# Side-chain changes in a minibinder against FliT

The target was FliT, a flagellar protein from Gammaproteobacteria. Its binding site lay mostly on helices, where nonpolar and charged side chains mingled, and extended into loops.

Target sequence: MSVIPASFTSLVRTRRSLEKAYQSGDWESVREVDVLLGDCLNRAFDDSDRDTTVLIEELEKVLRLYANIVSTLPVQGVAADLKIGNTLQNNPPLD

Starting binder, 84 residues: SRKELKEIKKHLKELRKAFKNGDTEKALESAEKILEIADQYPIFRSIALITNAIVIELKRDPKSPRIEKIINLLEEFVEFLEAA

Structure prediction before any mutation:
């Protein structure tokens, strides 16, 4: 049995922070945590001690969360200055 | 956006084919093309995240069956966006 890598723990914590920010409508925090989450994912997959099975399960949770966030942004209209939100104004979700 | 999603889907098919053929160089090339498109559009943020995970795994363990699972997740999400 291996010890749970710190990189995986950080990923889970960061995903939960993103979820909390999204649920609270705190778009400034969503923007900040989004950047951190990308870095956490990269580090977790690059970690020599990683358990890829649990990483894939966590990745699925991350994807579901982003699907919700993306679906919400066009409805919000005045979402925080998200890197995602800034570009969405110039690239509508439907053709 | 529809054009970009179709282009991502094309490169994703090339990625799976290259991976199945054991052509790691071509698989990495296909994944990088997906990233080039996905990084331009926030709606594709999750596509970029999944694809980068594939790149990391290809570089570290190019024959891992877990790469196919990640490719499956990417395909499912692309189909979700296409149907939307």

All structures and outcomes here were computed, and none was measured in an experiment. Each mutant was made from the best design so far, the incumbent, and compared with it. Mutations were always in the binder, which initially met FliT mainly through helices 3 and 4.

## Ser46 to Lys

Ser46, on helix 3, only grazed target Leu63 and Tyr66. With lysine, computed binding fell sharply. The mutant could not be placed reliably on FliT, perhaps because these largely nonpolar surroundings would not accommodate a charge.

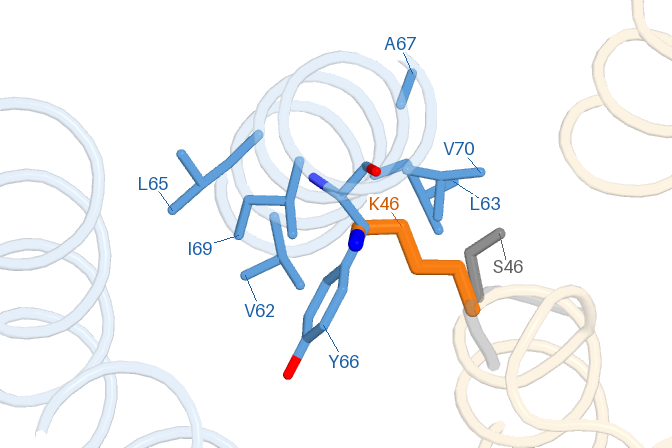
Ser46 to Lys overlaid on the incumbent's pose near target Leu63 and Tyr66, with the old side chain gray, the new orange and target residues blue. In every panel, a dashed line is a polar contact in that particular model; the discussion ignores those that don't recur across predictions.

## Glu57 to Asn

Glu57, on helix 3, lay against target Phe45 and formed a salt bridge with target Arg50. Asparagine was predicted to weaken binding greatly. No dependable complex emerged; the shorter, neutral side chain probably could not replace the charge pair.

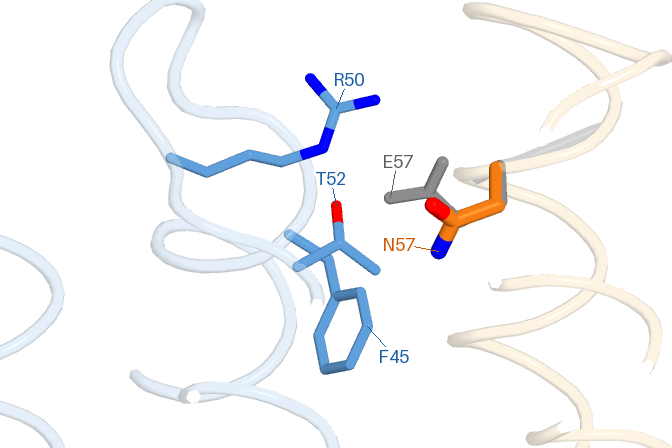
Glu57 to Asn overlaid on the incumbent's pose, with target Phe45, Arg50 and Thr52.

## Ser46 to Trp

Ser46, with its faint contact to target Leu63 and Tyr66, was changed to tryptophan. Predicted binding improved, and this mutant became the incumbent. Trp46 hydrogen-bonded to target Asp34 and Tyr66 and nestled among target Leu37, Gly38, Leu41, Val62 and Tyr66. The large ring apparently filled space that serine had left empty.

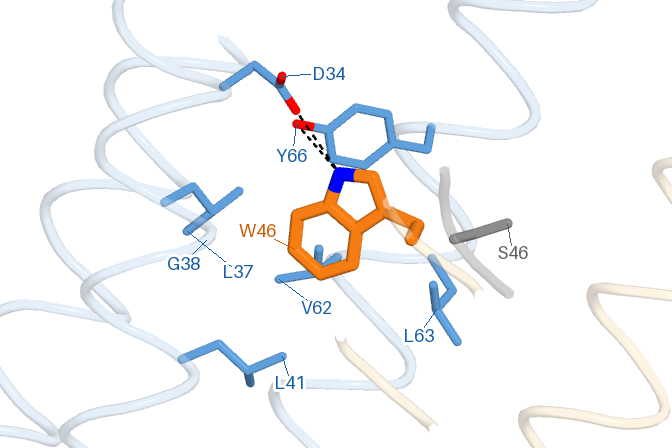
Ser46 to Trp, with target Asp34, Leu37, Leu41, Val62 and Tyr66.

## Ala53 to Asn

Ala53, on helix 3, rested against target Phe45. Computed binding went far down with asparagine, and the binder's placement became uncertain. A larger, polar group was probably a poor fit so close to the aromatic ring.

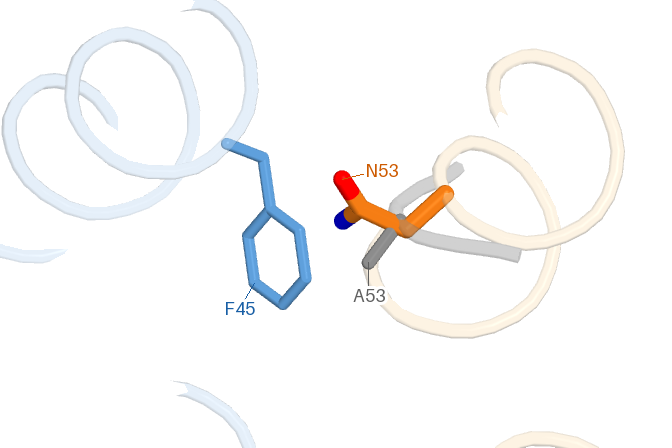
Ala53 to Asn beside target Phe45.

## Ile43 to Glu

Ile43, in the loop before helix 3, just brushed target Leu82. The mutation reduced predicted binding. Glu43 touched target Ile84, while binder Trp46 lost its hydrogen bond to target Tyr66, so the cost may have been indirect.

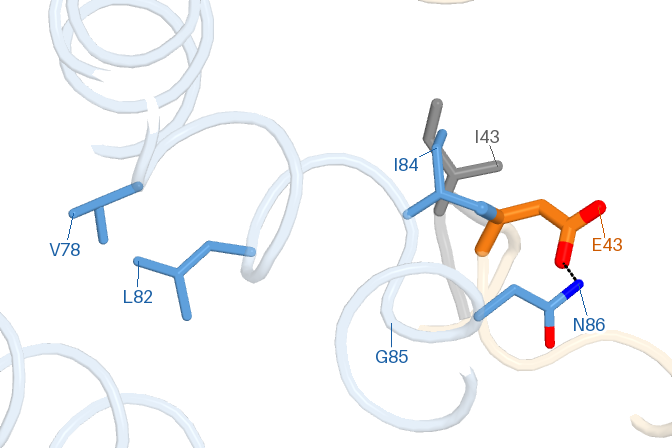
Ile43 to Glu, with target Leu82 and Ile84.

## Pro42 to Ala

Pro42, in the same loop, contacted target Asp81. Alanine was predicted to strengthen binding greatly and was carried forward with Trp46. Ala42 met target Gly85 and Asn86, while binder Ile43 gained contact with target Lys83 and binder Arg66 with target Thr53. Removing proline's backbone constraint may have let the loop settle more comfortably.

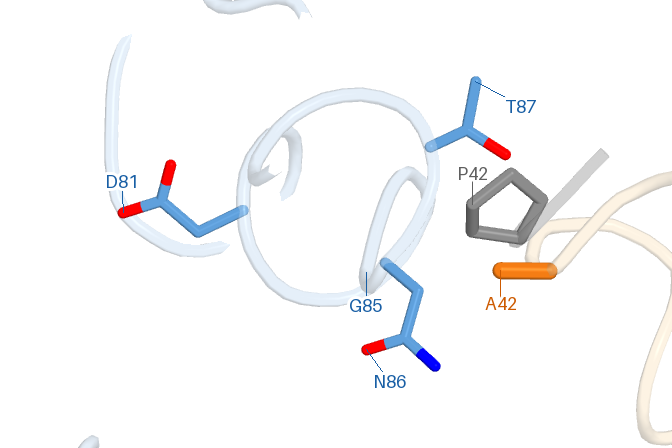
Pro42 to Ala, with target Asp81, Gly85 and Asn86.

## Ile56 to Lys

Ile56, on helix 3, leaned on target Phe45. Computed binding went up with lysine, which joined Ala42 and Trp46 in the incumbent. Lys56 kept the Phe45 contact, formed a salt bridge with target Asp46 and hydrogen-bonded to the backbone of target Asn42. Binder Glu57 exchanged its contact with target Phe45 for packing and a hydrogen bond with target Thr52. Lysine likely suited this spot because its carbon chain could cover the ring while its tip reached the acid.

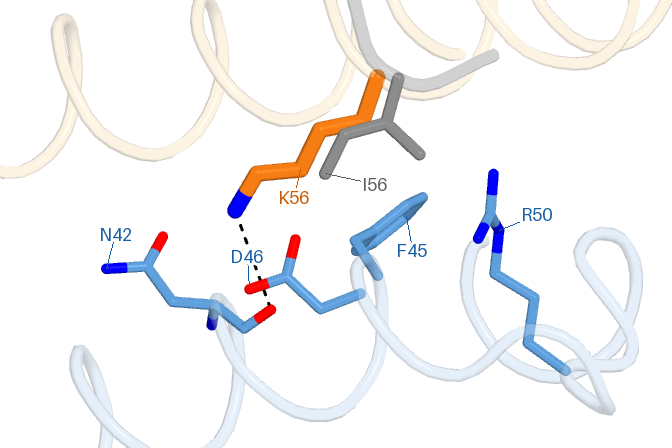
Ile56 to Lys, with target Asn42, Phe45 and Asp46.

## Leu49 to Gln

Leu49, on helix 3, covered target Gly38. Glutamine left predicted binding much reduced. It still touched Gly38, so contacts alone did not explain the drop. Possibly the surface exposed by glycine needed a nonpolar cover.

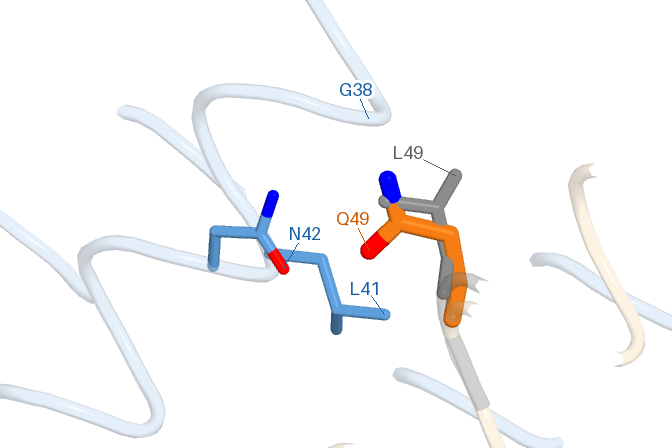
Leu49 to Gln, with target Gly38, Leu41 and Asn42.

## Ala84 to Leu

Ala84, the binder's C-terminal residue, had no consistent contact with FliT. With leucine, predicted binding was essentially unchanged, and the incumbent stayed. Leu84 reached target Val70, but a contact between binder Ala42 and target Lys83 was lost, perhaps offsetting any gain.

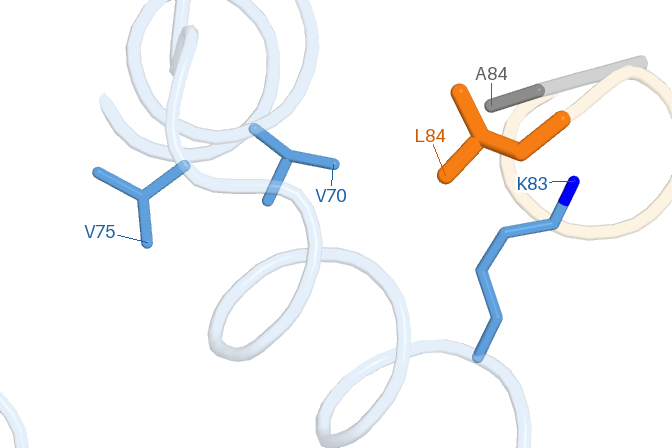
Ala84 to Leu, with target Val70, Val75 and Lys83.

## Arg45 to Glu

Arg45, on helix 3, formed a salt bridge with target Asp34 and hydrogen-bonded to the backbone of target Asp34 and Val35. Reversing the charge sent computed binding steeply down. No reliable arrangement was found, plausibly because glutamate could not donate those bonds and would repel Asp34.

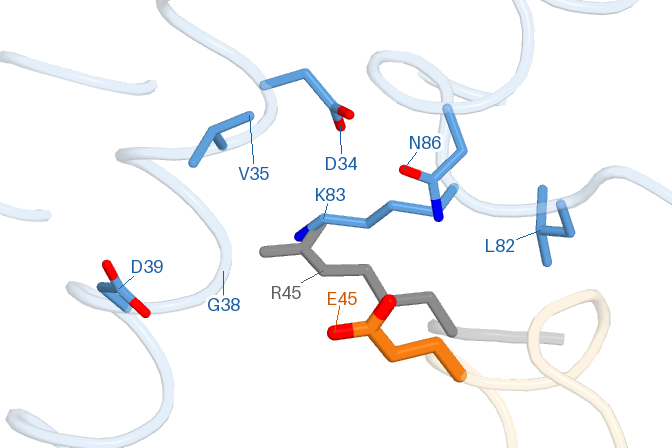
Arg45 to Glu, with target Asp34, Val35 and Asp39.

## Ile70 to Tyr

Ile70, on helix 4, sat against target Phe45 and Ile56. Tyrosine was predicted to weaken binding severely. The binder adopted a different pose, in which Tyr70 touched target Ile56 but not Phe45. The ring may have been too bulky for the earlier fit.

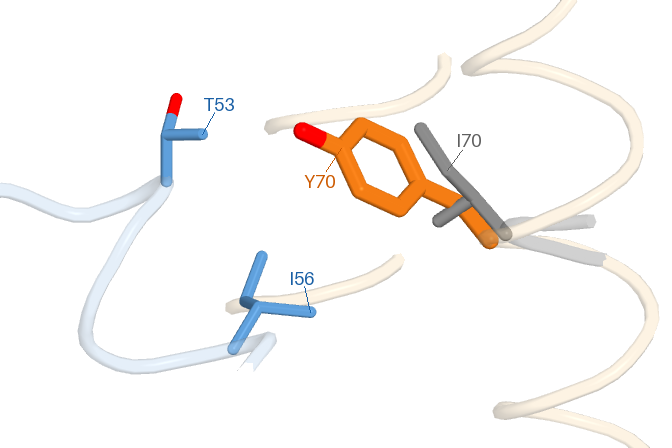
Ile70 to Tyr, with the old binder overlaid on the new pose beside target Thr53 and Ile56.

## Leu49 to Ala

Leu49, over target Gly38, was shortened to alanine. Computed binding dropped a long way. Ala49 only skimmed target Leu41 and Asn42. Although binder Arg66 gained a hydrogen bond to target Thr53, binder Arg45 and Lys56 lost theirs to the backbone of target Val35 and Asn42, respectively, and binder Ala42 left target Lys83. Taken with the glutamine mutant, this suggested a need for both bulk and nonpolar character.

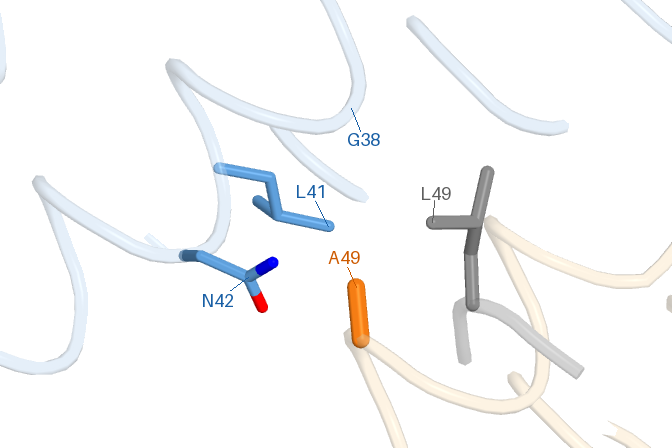
Leu49 to Ala, with target Gly38, Leu41 and Asn42.

## Ile43 to Glu beside Ala42

In the incumbent carrying Ala42 and Lys56, Ile43 touched target Lys83. Here glutamate left predicted binding about level and was not kept. Glu43 found no lasting partner, suggesting that isoleucine's contact was dispensable and that the mutation's earlier cost depended on the surrounding design.

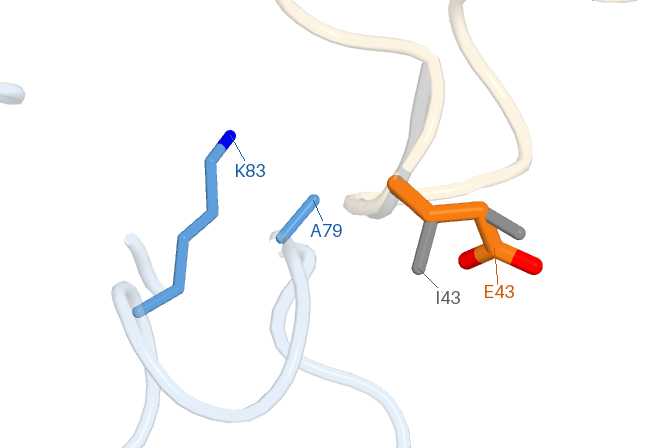
Ile43 to Glu, with target Ala79 and Lys83.

## Arg45 to Asn

Arg45, bonded to target Asp34 and Val35, was replaced with neutral asparagine. Predicted binding was greatly reduced, and the complex had no trustworthy geometry. Since neutral and acidic replacements both fared badly, losing arginine's reach and positive charge was probably damaging even without repulsion.

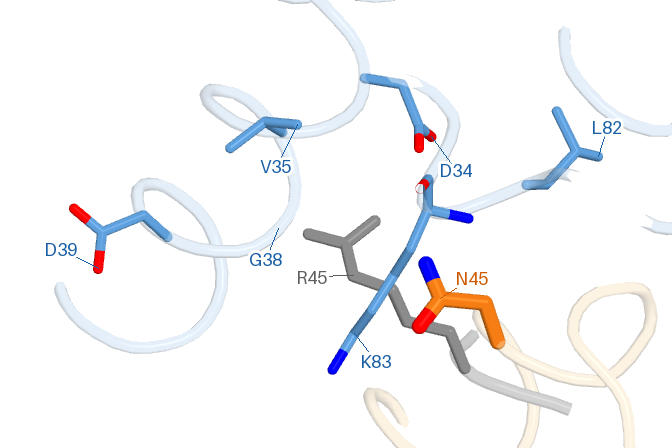
Arg45 to Asn, with target Asp34, Val35 and Asp39.

## Trp46 to Ser

Trp46 hydrogen-bonded to target Asp34 and lay among target Leu37, Gly38, Leu41, Val62 and Tyr66. On returning to serine, computed binding went down heavily. The pose shifted, and Ser46 scarcely reached target Leu63 and Tyr66. Neighbors found new contacts, but binder Arg45, Leu49 and Ile50 lost those with target Val35, Gly38 and Leu59, respectively. Tryptophan seemed to hold helix 3 in register.

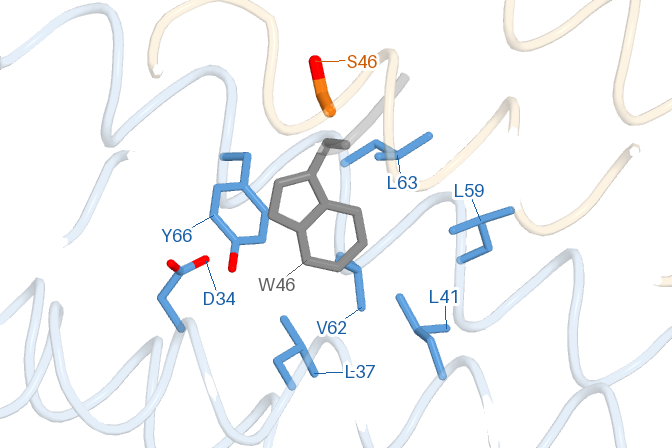
Trp46 to Ser, with target Asp34, Leu41, Leu63 and Tyr66.

## Ala84 to Trp

The terminal Ala84, still without a stable partner, was changed to tryptophan. Predicted binding held roughly steady, so alanine remained. Trp84 touched target Val70, the pose shifted, and binder Arg60 lost its hydrogen bond to the backbone of target Ser48. As with leucine, reaching Val70 appeared to bring no net benefit.

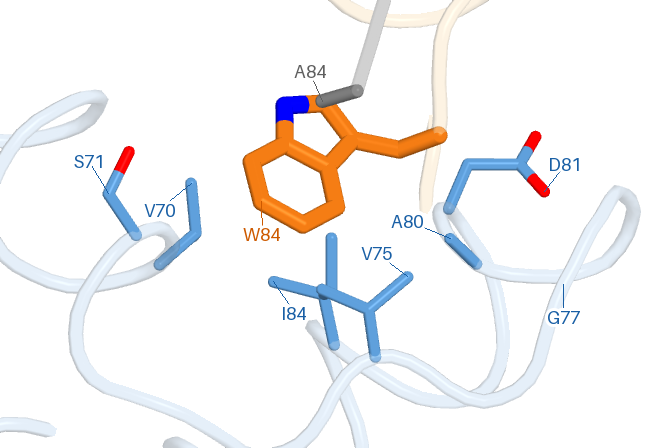
Ala84 to Trp, with target Val70, Ser71 and Val75.

## The design with Ala42, Trp46 and Lys56

The best design overall combined Pro42 to Ala, Ser46 to Trp and Ile56 to Lys. Its predicted binding was greatly improved over the start, and its interface was modelled with confidence.

Final sequence: SRKELKEIKKHLKELRKAFKNGDTEKALESAEKILEIADQYAIFRWIALITNAIVKELKRDPKSPRIEKIINLLEEFVEFLEAA

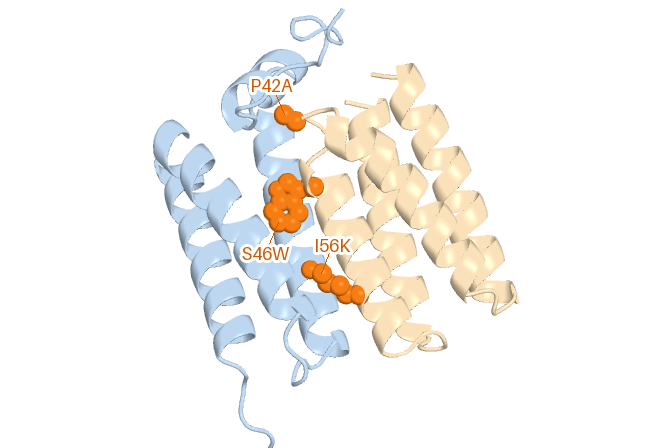
The whole final complex, with FliT pale blue, the binder pale orange and the side chains of binder Ala42, Trp46 and Lys56 as orange spheres.

## What the predictions favored

Along binder helix 3, the predictions favored tryptophan at 46 among target Leu37, Leu41, Val62 and Tyr66, a sizeable nonpolar leucine at 49 over target Gly38, and a small alanine at 53 against target Phe45. Long, charged side chains flanked this core, with binder Arg45, Lys56 and Glu57 pairing with target Asp34, Asp46 and Arg50, respectively. Isoleucine was preferred to tyrosine at 70 on helix 4, and alanine to proline at loop position 42.

Extra bulk at binder position 84 gave no predicted benefit, and glutamate at 43 was neutral at best. The changes to avoid were lysine or serine at 46, polar replacements at 49 or 53, shrinking 49, and removing the salt bridges at 45 or 57.